Engineer: The target is a CopC domain-containing protein from Kangiella, possibly just one domain of it. Its site consists mostly of beta strands.

Target sequence: MRKTIFTVSLPSLLIIQPLIAEAEAEQSHHIFVTTNTNQVAEVCPELKAGQTLQFEFEAKNKVEFNLHYHQGENITYPIEPQKLAKLTSSFKAPIDQTYCLMWKGLDNETRVQLQYHINDYTGTE

Starting minibinder, 78 residues: MLELVRISPDGRRRYFRSDEGDELYIEYKPHSGSFQVVIADPERNELEVFALNPADDDGAALVAEALEALEAFRARKQ

Predicted complex (target, then binder):
Amino acid sequence: MRKTIFTVSLPSLLIIQPLIAEAEAEQSHHIFVTTNTNQVAEVCPELKAGQTLQFEFEAKNKVEFNLHYHQGENITYPIEPQKLAKLTSSFKAPIDQTYCLMWKGLDNETRVQLQYHINDYTGTE
Amino acid sequence: MLELVRISPDGRRRYFRSDEGDELYIEYKPHSGSFQVVIADPERNELEVFALNPADDDGAALVAEALEALEAFRARKQ
Repeated sequence: MRKTIFTVSLPSLLIIQPLIAEAEAEQSHHIFVTTNTNQVAEVCPELKAGQTLQFEFEAKNKVEFNLHYHQGENITYPIEPQKLAKLTSSFKAPIDQTYCLMWKGLDNETRVQLQYHINDYTGTE
Repeated sequence: MLELVRISPDGRRRYFRSDEGDELYIEYKPHSGSFQVVIADPERNELEVFALNPADDDGAALVAEALEALEAFRARKQ
């Protein structure tokens, strides 16, 4: 009795996996923040020195907004606390650190729409 | 019902999963001394952040507030 050898279809598993590695590093982020009076919410991306954080937020009511980072006990505010309903800005990180966008509510239930993107403007120098 | 599935290495984030498969974390922010909940919507590539009440930060109260935030999150997805 002859044995029929089946032709096995080769699943191209390796072709699927490496497709998106670099694209994920440049992705835009969409975040909605909800805060009430005197409540604080933060969004804290990590940046390497030389990366740029480009962001925009908008809300129907003013919030108290800042951008800050910590070095031990020291706190630096590239954007000092101020009352705004919207802001479009960019910030170049001077050091490898976690940088926090912070909103403190001034009214009951304020919804903030945030978009941000982290750019490697120099990439491969 | 939220099941605790992971705690971050620095102890500041407690990650939960709902019975429906929703993923969220409750985060302590030491600078402000407050809590927030972060809920992912991977299908829309969006996050929702809800500031939590700063009063009485026991674990059961925080989980109850996170469940309320999850309910608000779900209502917005319809």

How do they meet?

Analyst: All structures and outcomes here are predicted rather than measured. The binder's fifth strand pairs Leu47, Val49 and Ala51 with the backbone of target His30, Phe32 and Thr34. Binder Glu48 forms a salt bridge with target Arg111, which also lies against binder Arg76. Binder Lys29, Ser32 and Gln36 meet the target around Val40 and Glu42, and a loop carries binder His31.

Engineer: Every replacement is in the binder. Does the first trial, His31 to Gln with Gln36 to Glu, hurt or help?

Analyst: It hurts predicted binding. Gln31 keeps the loop's contact with target His70 but loses Ile75. Glu36 still hydrogen-bonds to the backbone of target Glu42 and adds contact with Ala41. Losing the ring or bringing two acids together could be responsible.

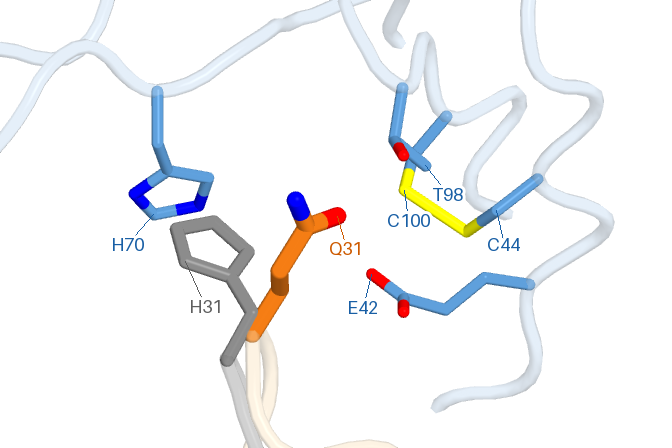
His31 to Gln near target Glu42 and His70, with the old side chain overlaid in gray, the new in orange and target residues in blue. Here and below, any dashes link polar atoms that lie close in one sampled model; the discussion ignores those that don't recur across predictions.

Engineer: True or false: Gln36 to Leu, Leu47 to Ile, Phe50 to His and Arg76 to Leu together change binding very little.

Analyst: False; predicted binding deteriorates sharply. All four positions touch the target beforehand, but the variant cannot be placed reliably, so its contacts offer no explanation.

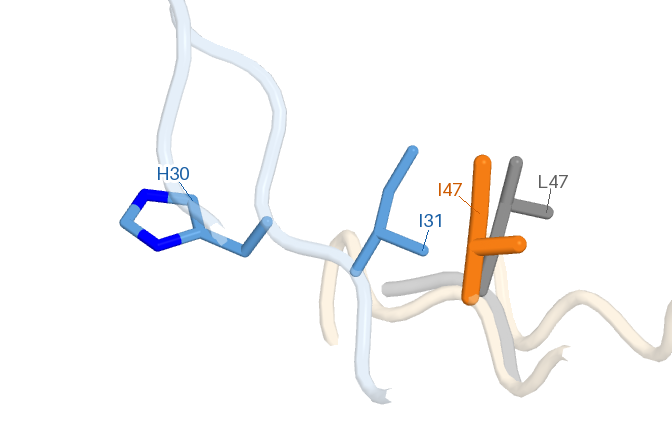
Leu47 to Ile, overlaid on the earlier pose beside target His30 and Ile31.

Engineer: Does the variant with Phe35 to Lys, Glu46 to Leu, Glu48 to Arg and Leu52 to Thr hold on more tightly?

Analyst: Seemingly not; its modelled grip loosens. Leu46 adds contact with target His30, but Arg48 loses the salt bridge to target Arg111. That charge reversal is a plausible cause, while positions 35 and 52 remain peripheral.

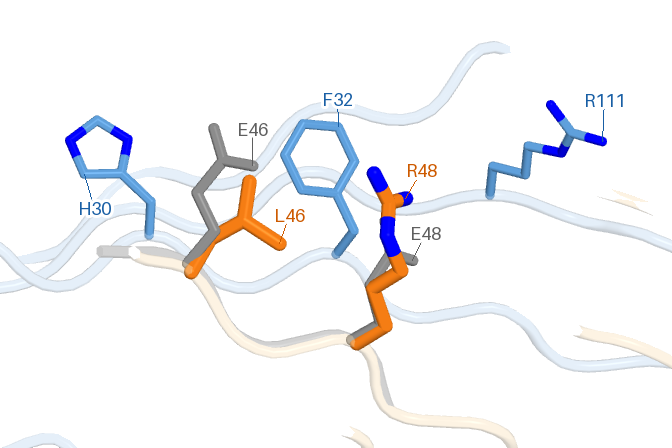
Glu46 to Leu and Glu48 to Arg, with target His30, Phe32 and Arg111.

Engineer: Any benefit from Ser32 to Thr with Arg76 to Lys?

Analyst: None; the pair is a predicted liability. Thr32 still rests on target Val40, and Lys76 keeps a positive charge on the helix beside target Arg111. Binder His31 even gains a hydrogen bond to target Glu42, so the contacts leave the decline unexplained.

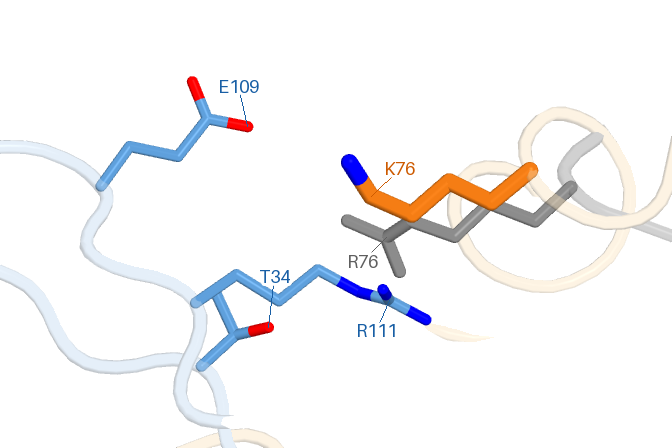
Arg76 to Lys, with target Thr34, Glu109 and Arg111.

Engineer: How is binding affected by Ala51 to Arg with Arg76 to Met?

Analyst: Very negatively, in the prediction, and no dependable pose emerges. Ala51 fits against target Thr35 and Gln39, where a long, charged arginine may lack room, though its effect is not isolated.

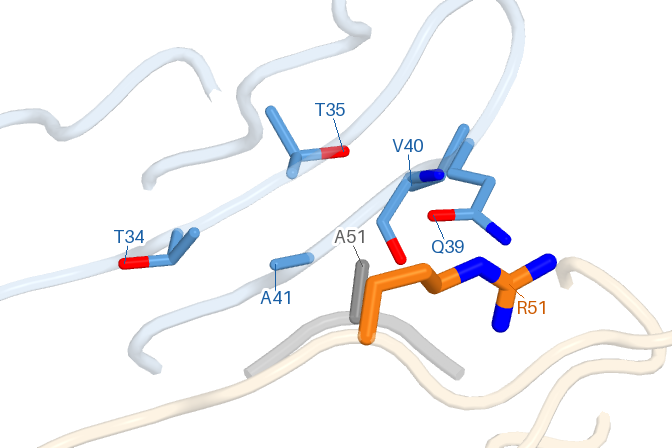
Ala51 to Arg, with target Thr34, Thr35 and Gln39.

Engineer: Can you tell me whether His31 to Tyr with Ser32 to Tyr damages the interface?

Analyst: Binding is expected to hold about level. Tyr31 touches target His70 and Ile75 as histidine does, while position 32 trades target Val40 for Met102. The starting sequence remains the best design so far.

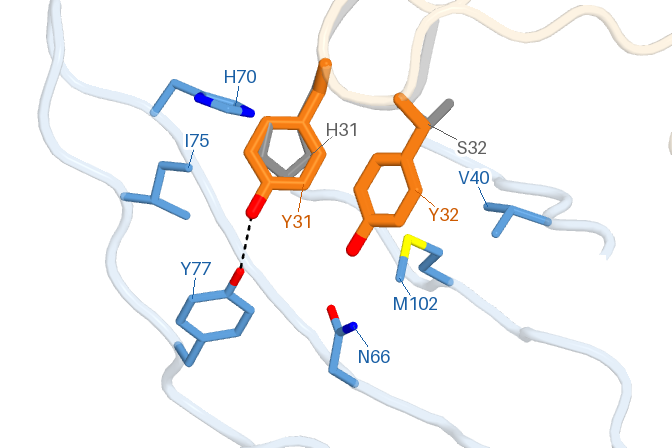
His31 to Tyr and Ser32 to Tyr, overlaid near target Val40, His70, Ile75 and Met102.

Engineer: Say whether His31 to Tyr with Glu46 to Ala hurts or helps.

Analyst: It helps predicted binding. Tyr31 keeps target His70 and Ile75, adds His68 and Met102, and hydrogen-bonds to Tyr77. Loop position 46 moves from target Phe32 to His30. The larger ring seems to fill its patch better, but the previous trial brings no gain with that same tyrosine, so its partner replacement probably matters. Both replacements carry forward.

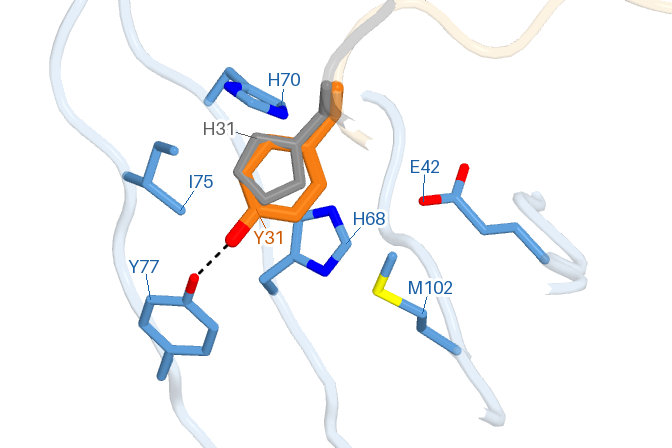
His31 to Tyr, with target His68, His70, Ile75, Tyr77 and Met102.

Engineer: True or false: against the best design so far, Lys29 to Met with Arg76 to Trp changes little.

Analyst: True, as modelled, though the pose shifts. Met29 gives up lysine's salt bridge to target Glu42 but touches that residue and Ala41. Trp76 lies against target Thr34 and Arg111 without the charge repulsion. Gains and losses may cancel.

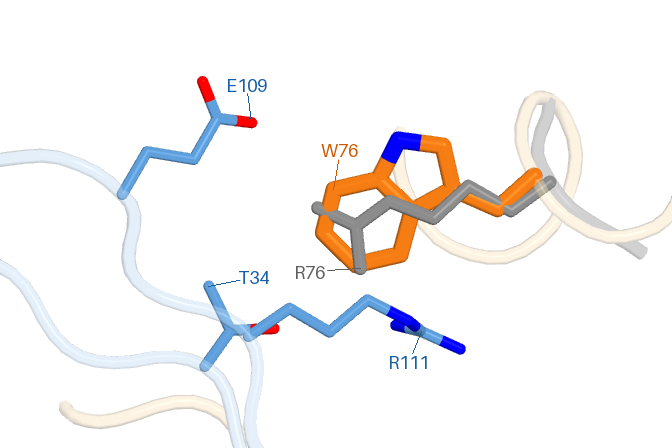
Arg76 to Trp, overlaid near target Thr34, Glu109 and Arg111.

Engineer: Do Phe35 to Ile and Leu47 to Ile tighten the hold?

Analyst: Seemingly not; the predicted hold weakens. Position 35 stays marginal. Ile47 preserves the backbone pairing but loses target Ile31, perhaps because a side chain that branches earlier reaches differently. The binder's loop also loses its packing against target Ile75, despite a new hydrogen bond to Glu42.

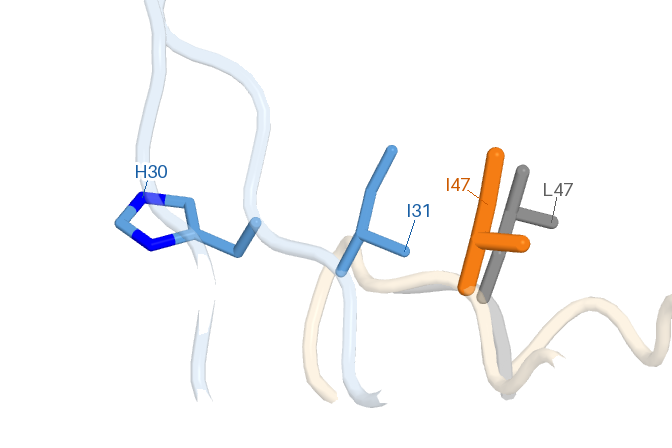
Leu47 to Ile, overlaid beside target His30 and Ile31.

Engineer: Any benefit from Tyr31 to Leu, Ala51 to Leu, Leu52 to Ser and Arg76 to Glu?

Analyst: None; they are a large predicted liability. Leu31 loses nearly all the ring's contacts, Leu51 loses the backbone bond to target Thr34, and the pose shifts. Glu76 gains a salt bridge with target Arg111, apparently too little to compensate.

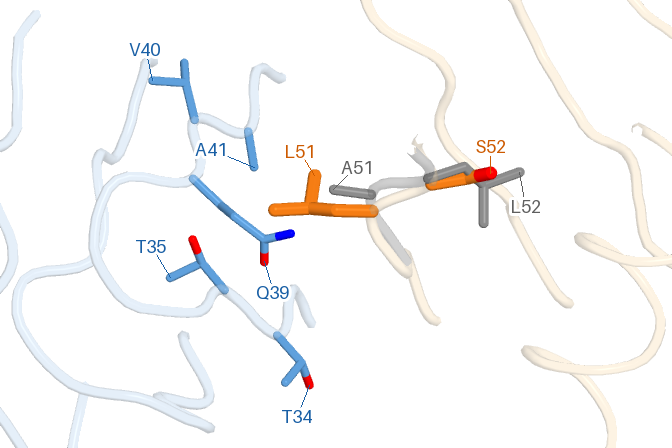
Ala51 to Leu and Leu52 to Ser, overlaid near target Thr34, Thr35 and Gln39.

Engineer: How do Leu47 to Pro and Ala51 to Ile affect binding?

Analyst: Very negatively, by the prediction. Pro47 loses backbone pairing with target His30, Ile51 loses it with target Thr34, and the binder shifts. Proline has no amide hydrogen to donate and isoleucine is bulkier than alanine, so the strand may fray at both ends.

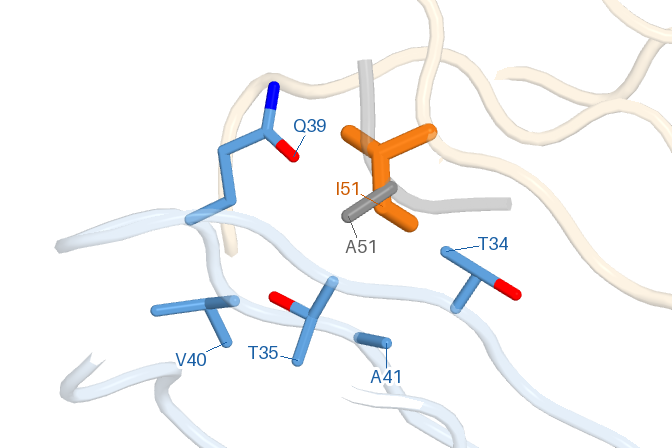
Ala51 to Ile, with target Thr34, Gln39 and Ala41.

Engineer: Would Val49 to Asn with Phe50 to Met damage the interface?

Analyst: Yes, predicted binding suffers badly. Asn49 keeps the pairing and adds a hydrogen bond to the backbone of target Glu42, but sets a polar amide against hydrophobic Val33. Met50 only grazes target Thr34, and binder Ala51 loses target Thr35. Poorer nonpolar packing may outweigh the extra bond.

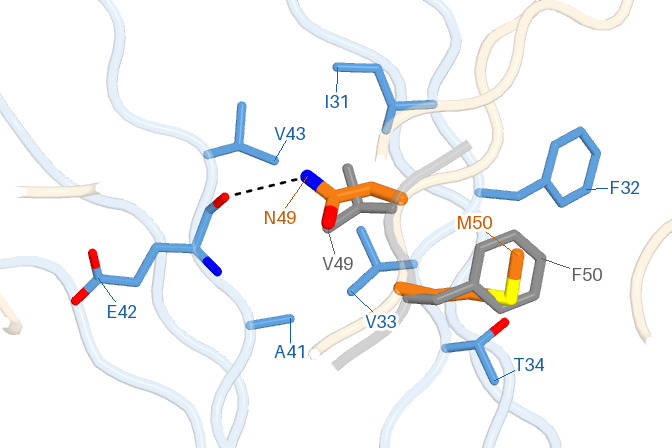
Val49 to Asn and Phe50 to Met, with target Val33, Thr34 and Glu42.

Engineer: Do Phe35 to Trp, Leu52 to Pro, Asn53 to Gln and Arg76 to Lys hurt or help?

Analyst: They hurt predicted binding greatly. The pose shifts, binder Ser32 leaves target Val40, and Lys76 keeps the like charge near target Arg111 without arginine's packing. Proline might also strain the loop just after the paired strand.

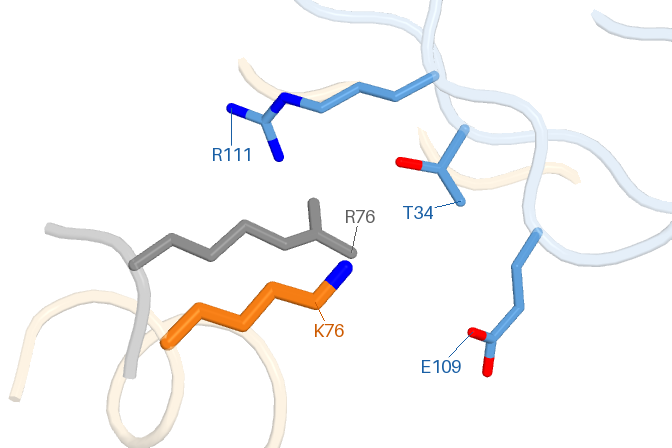
Arg76 to Lys, with target Thr34, Glu109 and Arg111.

Engineer: True or false: Arg44 to Lys with Leu47 to Arg makes little difference.

Analyst: True, for computed binding. Position 44 has no lasting target contact either way. Arg47 retains the pairing and the contact with target Ile31, and hydrogen-bonds to target Tyr116. Its hydrocarbon stem may stand in for leucine.

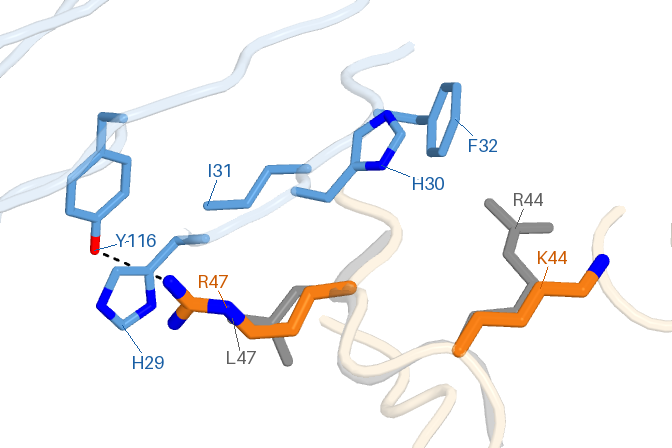
Leu47 to Arg and Arg44 to Lys, with target His30, Ile31 and Tyr116.

Engineer: Does the variant with Asp22 to Glu and Tyr31 to Phe grip more tightly?

Analyst: Seemingly yes, as modelled, and both replacements carry forward. Phe31 keeps target His68, His70, Ile75 and Met102 without the hydrogen bond to Tyr77, suggesting the hydroxyl is dispensable. Glu22 makes no stable target contact, so the gain itself is unexplained.

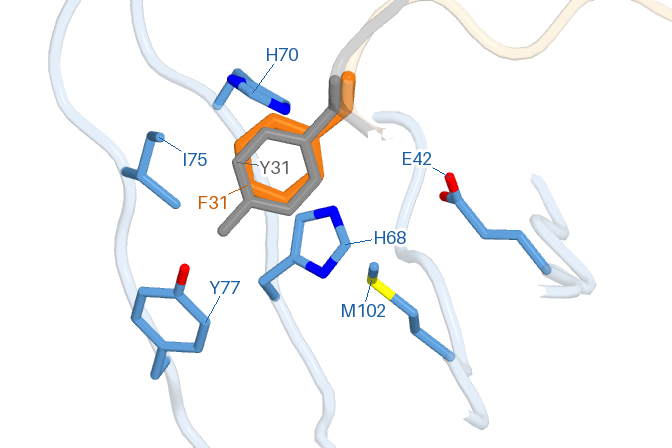
Tyr31 to Phe, with target His68, His70, Ile75, Tyr77 and Met102.

Engineer: Any benefit from Ala40 to Val with Pro54 to Val?

Analyst: No predicted benefit, and no harm. Neither binder position engages the target steadily, before or after, although the pose shifts and binder Lys29 settles against target Val40 and Ala41.

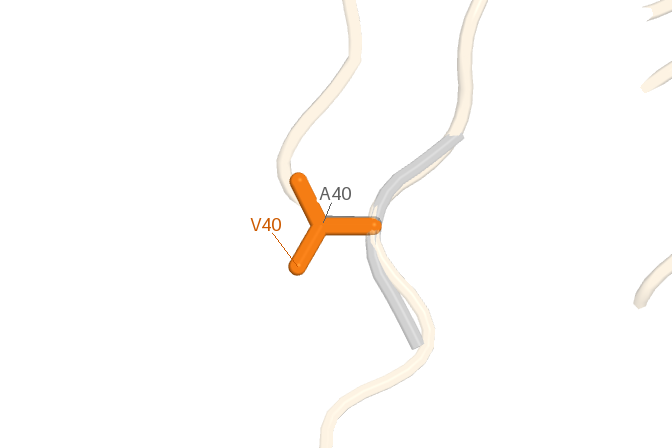
Binder Ala40 to Val, with no target residue close enough to draw.

Engineer: How is binding affected by Phe31 to Tyr, Leu47 to Arg, Glu48 to Arg and Asn53 to Gln?

Analyst: Negatively, in the prediction. The binder docks differently: Arg47 pairs with target Val40 and Glu42, Arg48 forms a salt bridge with that glutamate, and Tyr31 disengages. Losing the acid that faces target Arg111 is again a suspect.

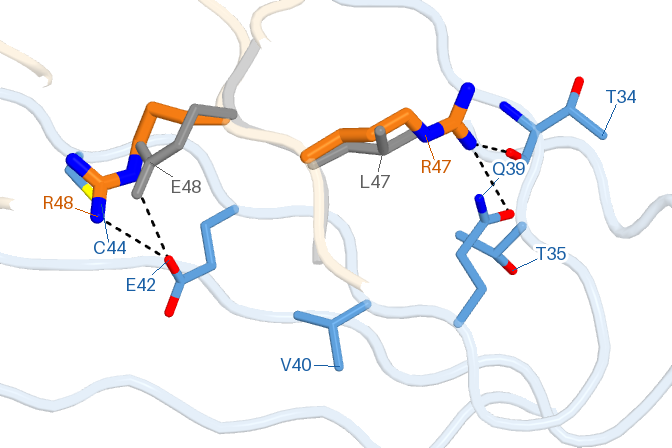
Leu47 to Arg and Glu48 to Arg, overlaid near target Gln39, Val40 and Glu42.

Engineer: Would Phe31 to Tyr, Arg44 to Gly, Asn53 to Gly and Pro54 to Val damage the interface?

Analyst: No, binding is expected to benefit, and all four carry forward. Tyr31 regains the hydrogen bond to target Tyr77, and binder Ala46 moves onto target Ile31. However, Gly53 loses a hydrogen bond to target Gln39, and binder Leu47 its pairing with target His30. Positions 44 and 54 stay off the interface. More flexible loops might ease the fit, but no single replacement can take the credit.

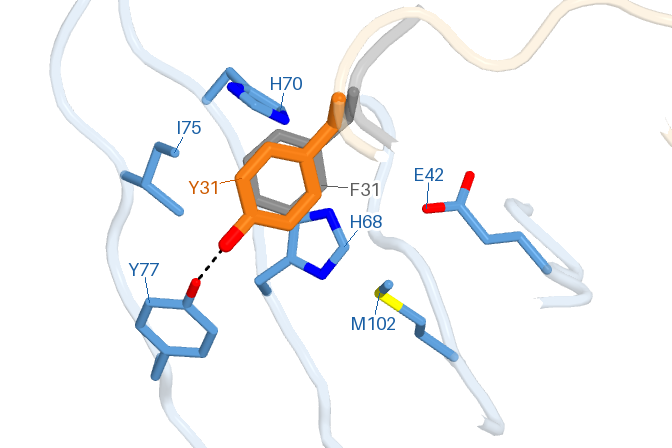
Phe31 to Tyr, with target His68, His70, Ile75, Tyr77 and Met102.

Engineer: Say whether Lys29 to Ile with Gly53 to Tyr hurts or helps.

Analyst: Neither, as predicted. Ile29 still touches target Val40 and Glu42 but loses the hydrogen bond to Val40's backbone. Tyr53 hydrogen-bonds to target Asn36 and rests on Gln39, while binder Tyr31 trades packing against target His70 for Tyr77. These changes may offset each other.

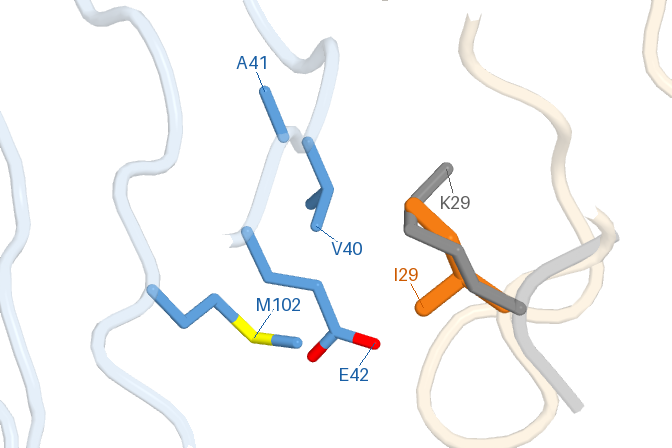
Lys29 to Ile, with target Val40, Ala41 and Glu42.

Engineer: Which design is best overall?

Analyst: The one carrying Asp22 to Glu, His31 to Tyr, Arg44 to Gly, Glu46 to Ala, Asn53 to Gly and Pro54 to Val. Its predicted binding is far better than the start's, with a confidently modelled interface.

Its sequence: MLELVRISPDGRRRYFRSDEGEELYIEYKPYSGSFQVVIADPEGNALEVFALGVADDDGAALVAEALEALEAFRARKQ

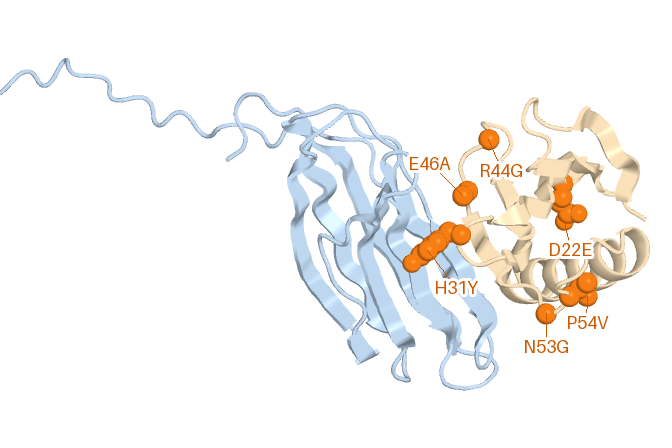
The final complex, with the target pale blue, the binder pale orange and side chains that differ from the start as orange spheres.

Engineer: What does this target want from a binder?

Analyst: The predictions favor a binder strand paired with target Phe32 and Thr34. Along it, they favor a side chain with some reach at 47, such as leucine or arginine, glutamate at 48 facing target Arg111, nonpolar valine at 49, phenylalanine at 50 and small alanine at 51. Binder position 31 does best with tyrosine or phenylalanine against target His68, His70, Ile75 and Met102. Binder Lys29, Ser32 and Gln36 support the interface around target Val40 and Glu42.

They disfavor variants with bulk at binder position 51, proline or isoleucine at 47, arginine at 48, asparagine at 49, lysine at 76 or no ring at 31. Since every trial combines replacements, each of these preferences remains an inference.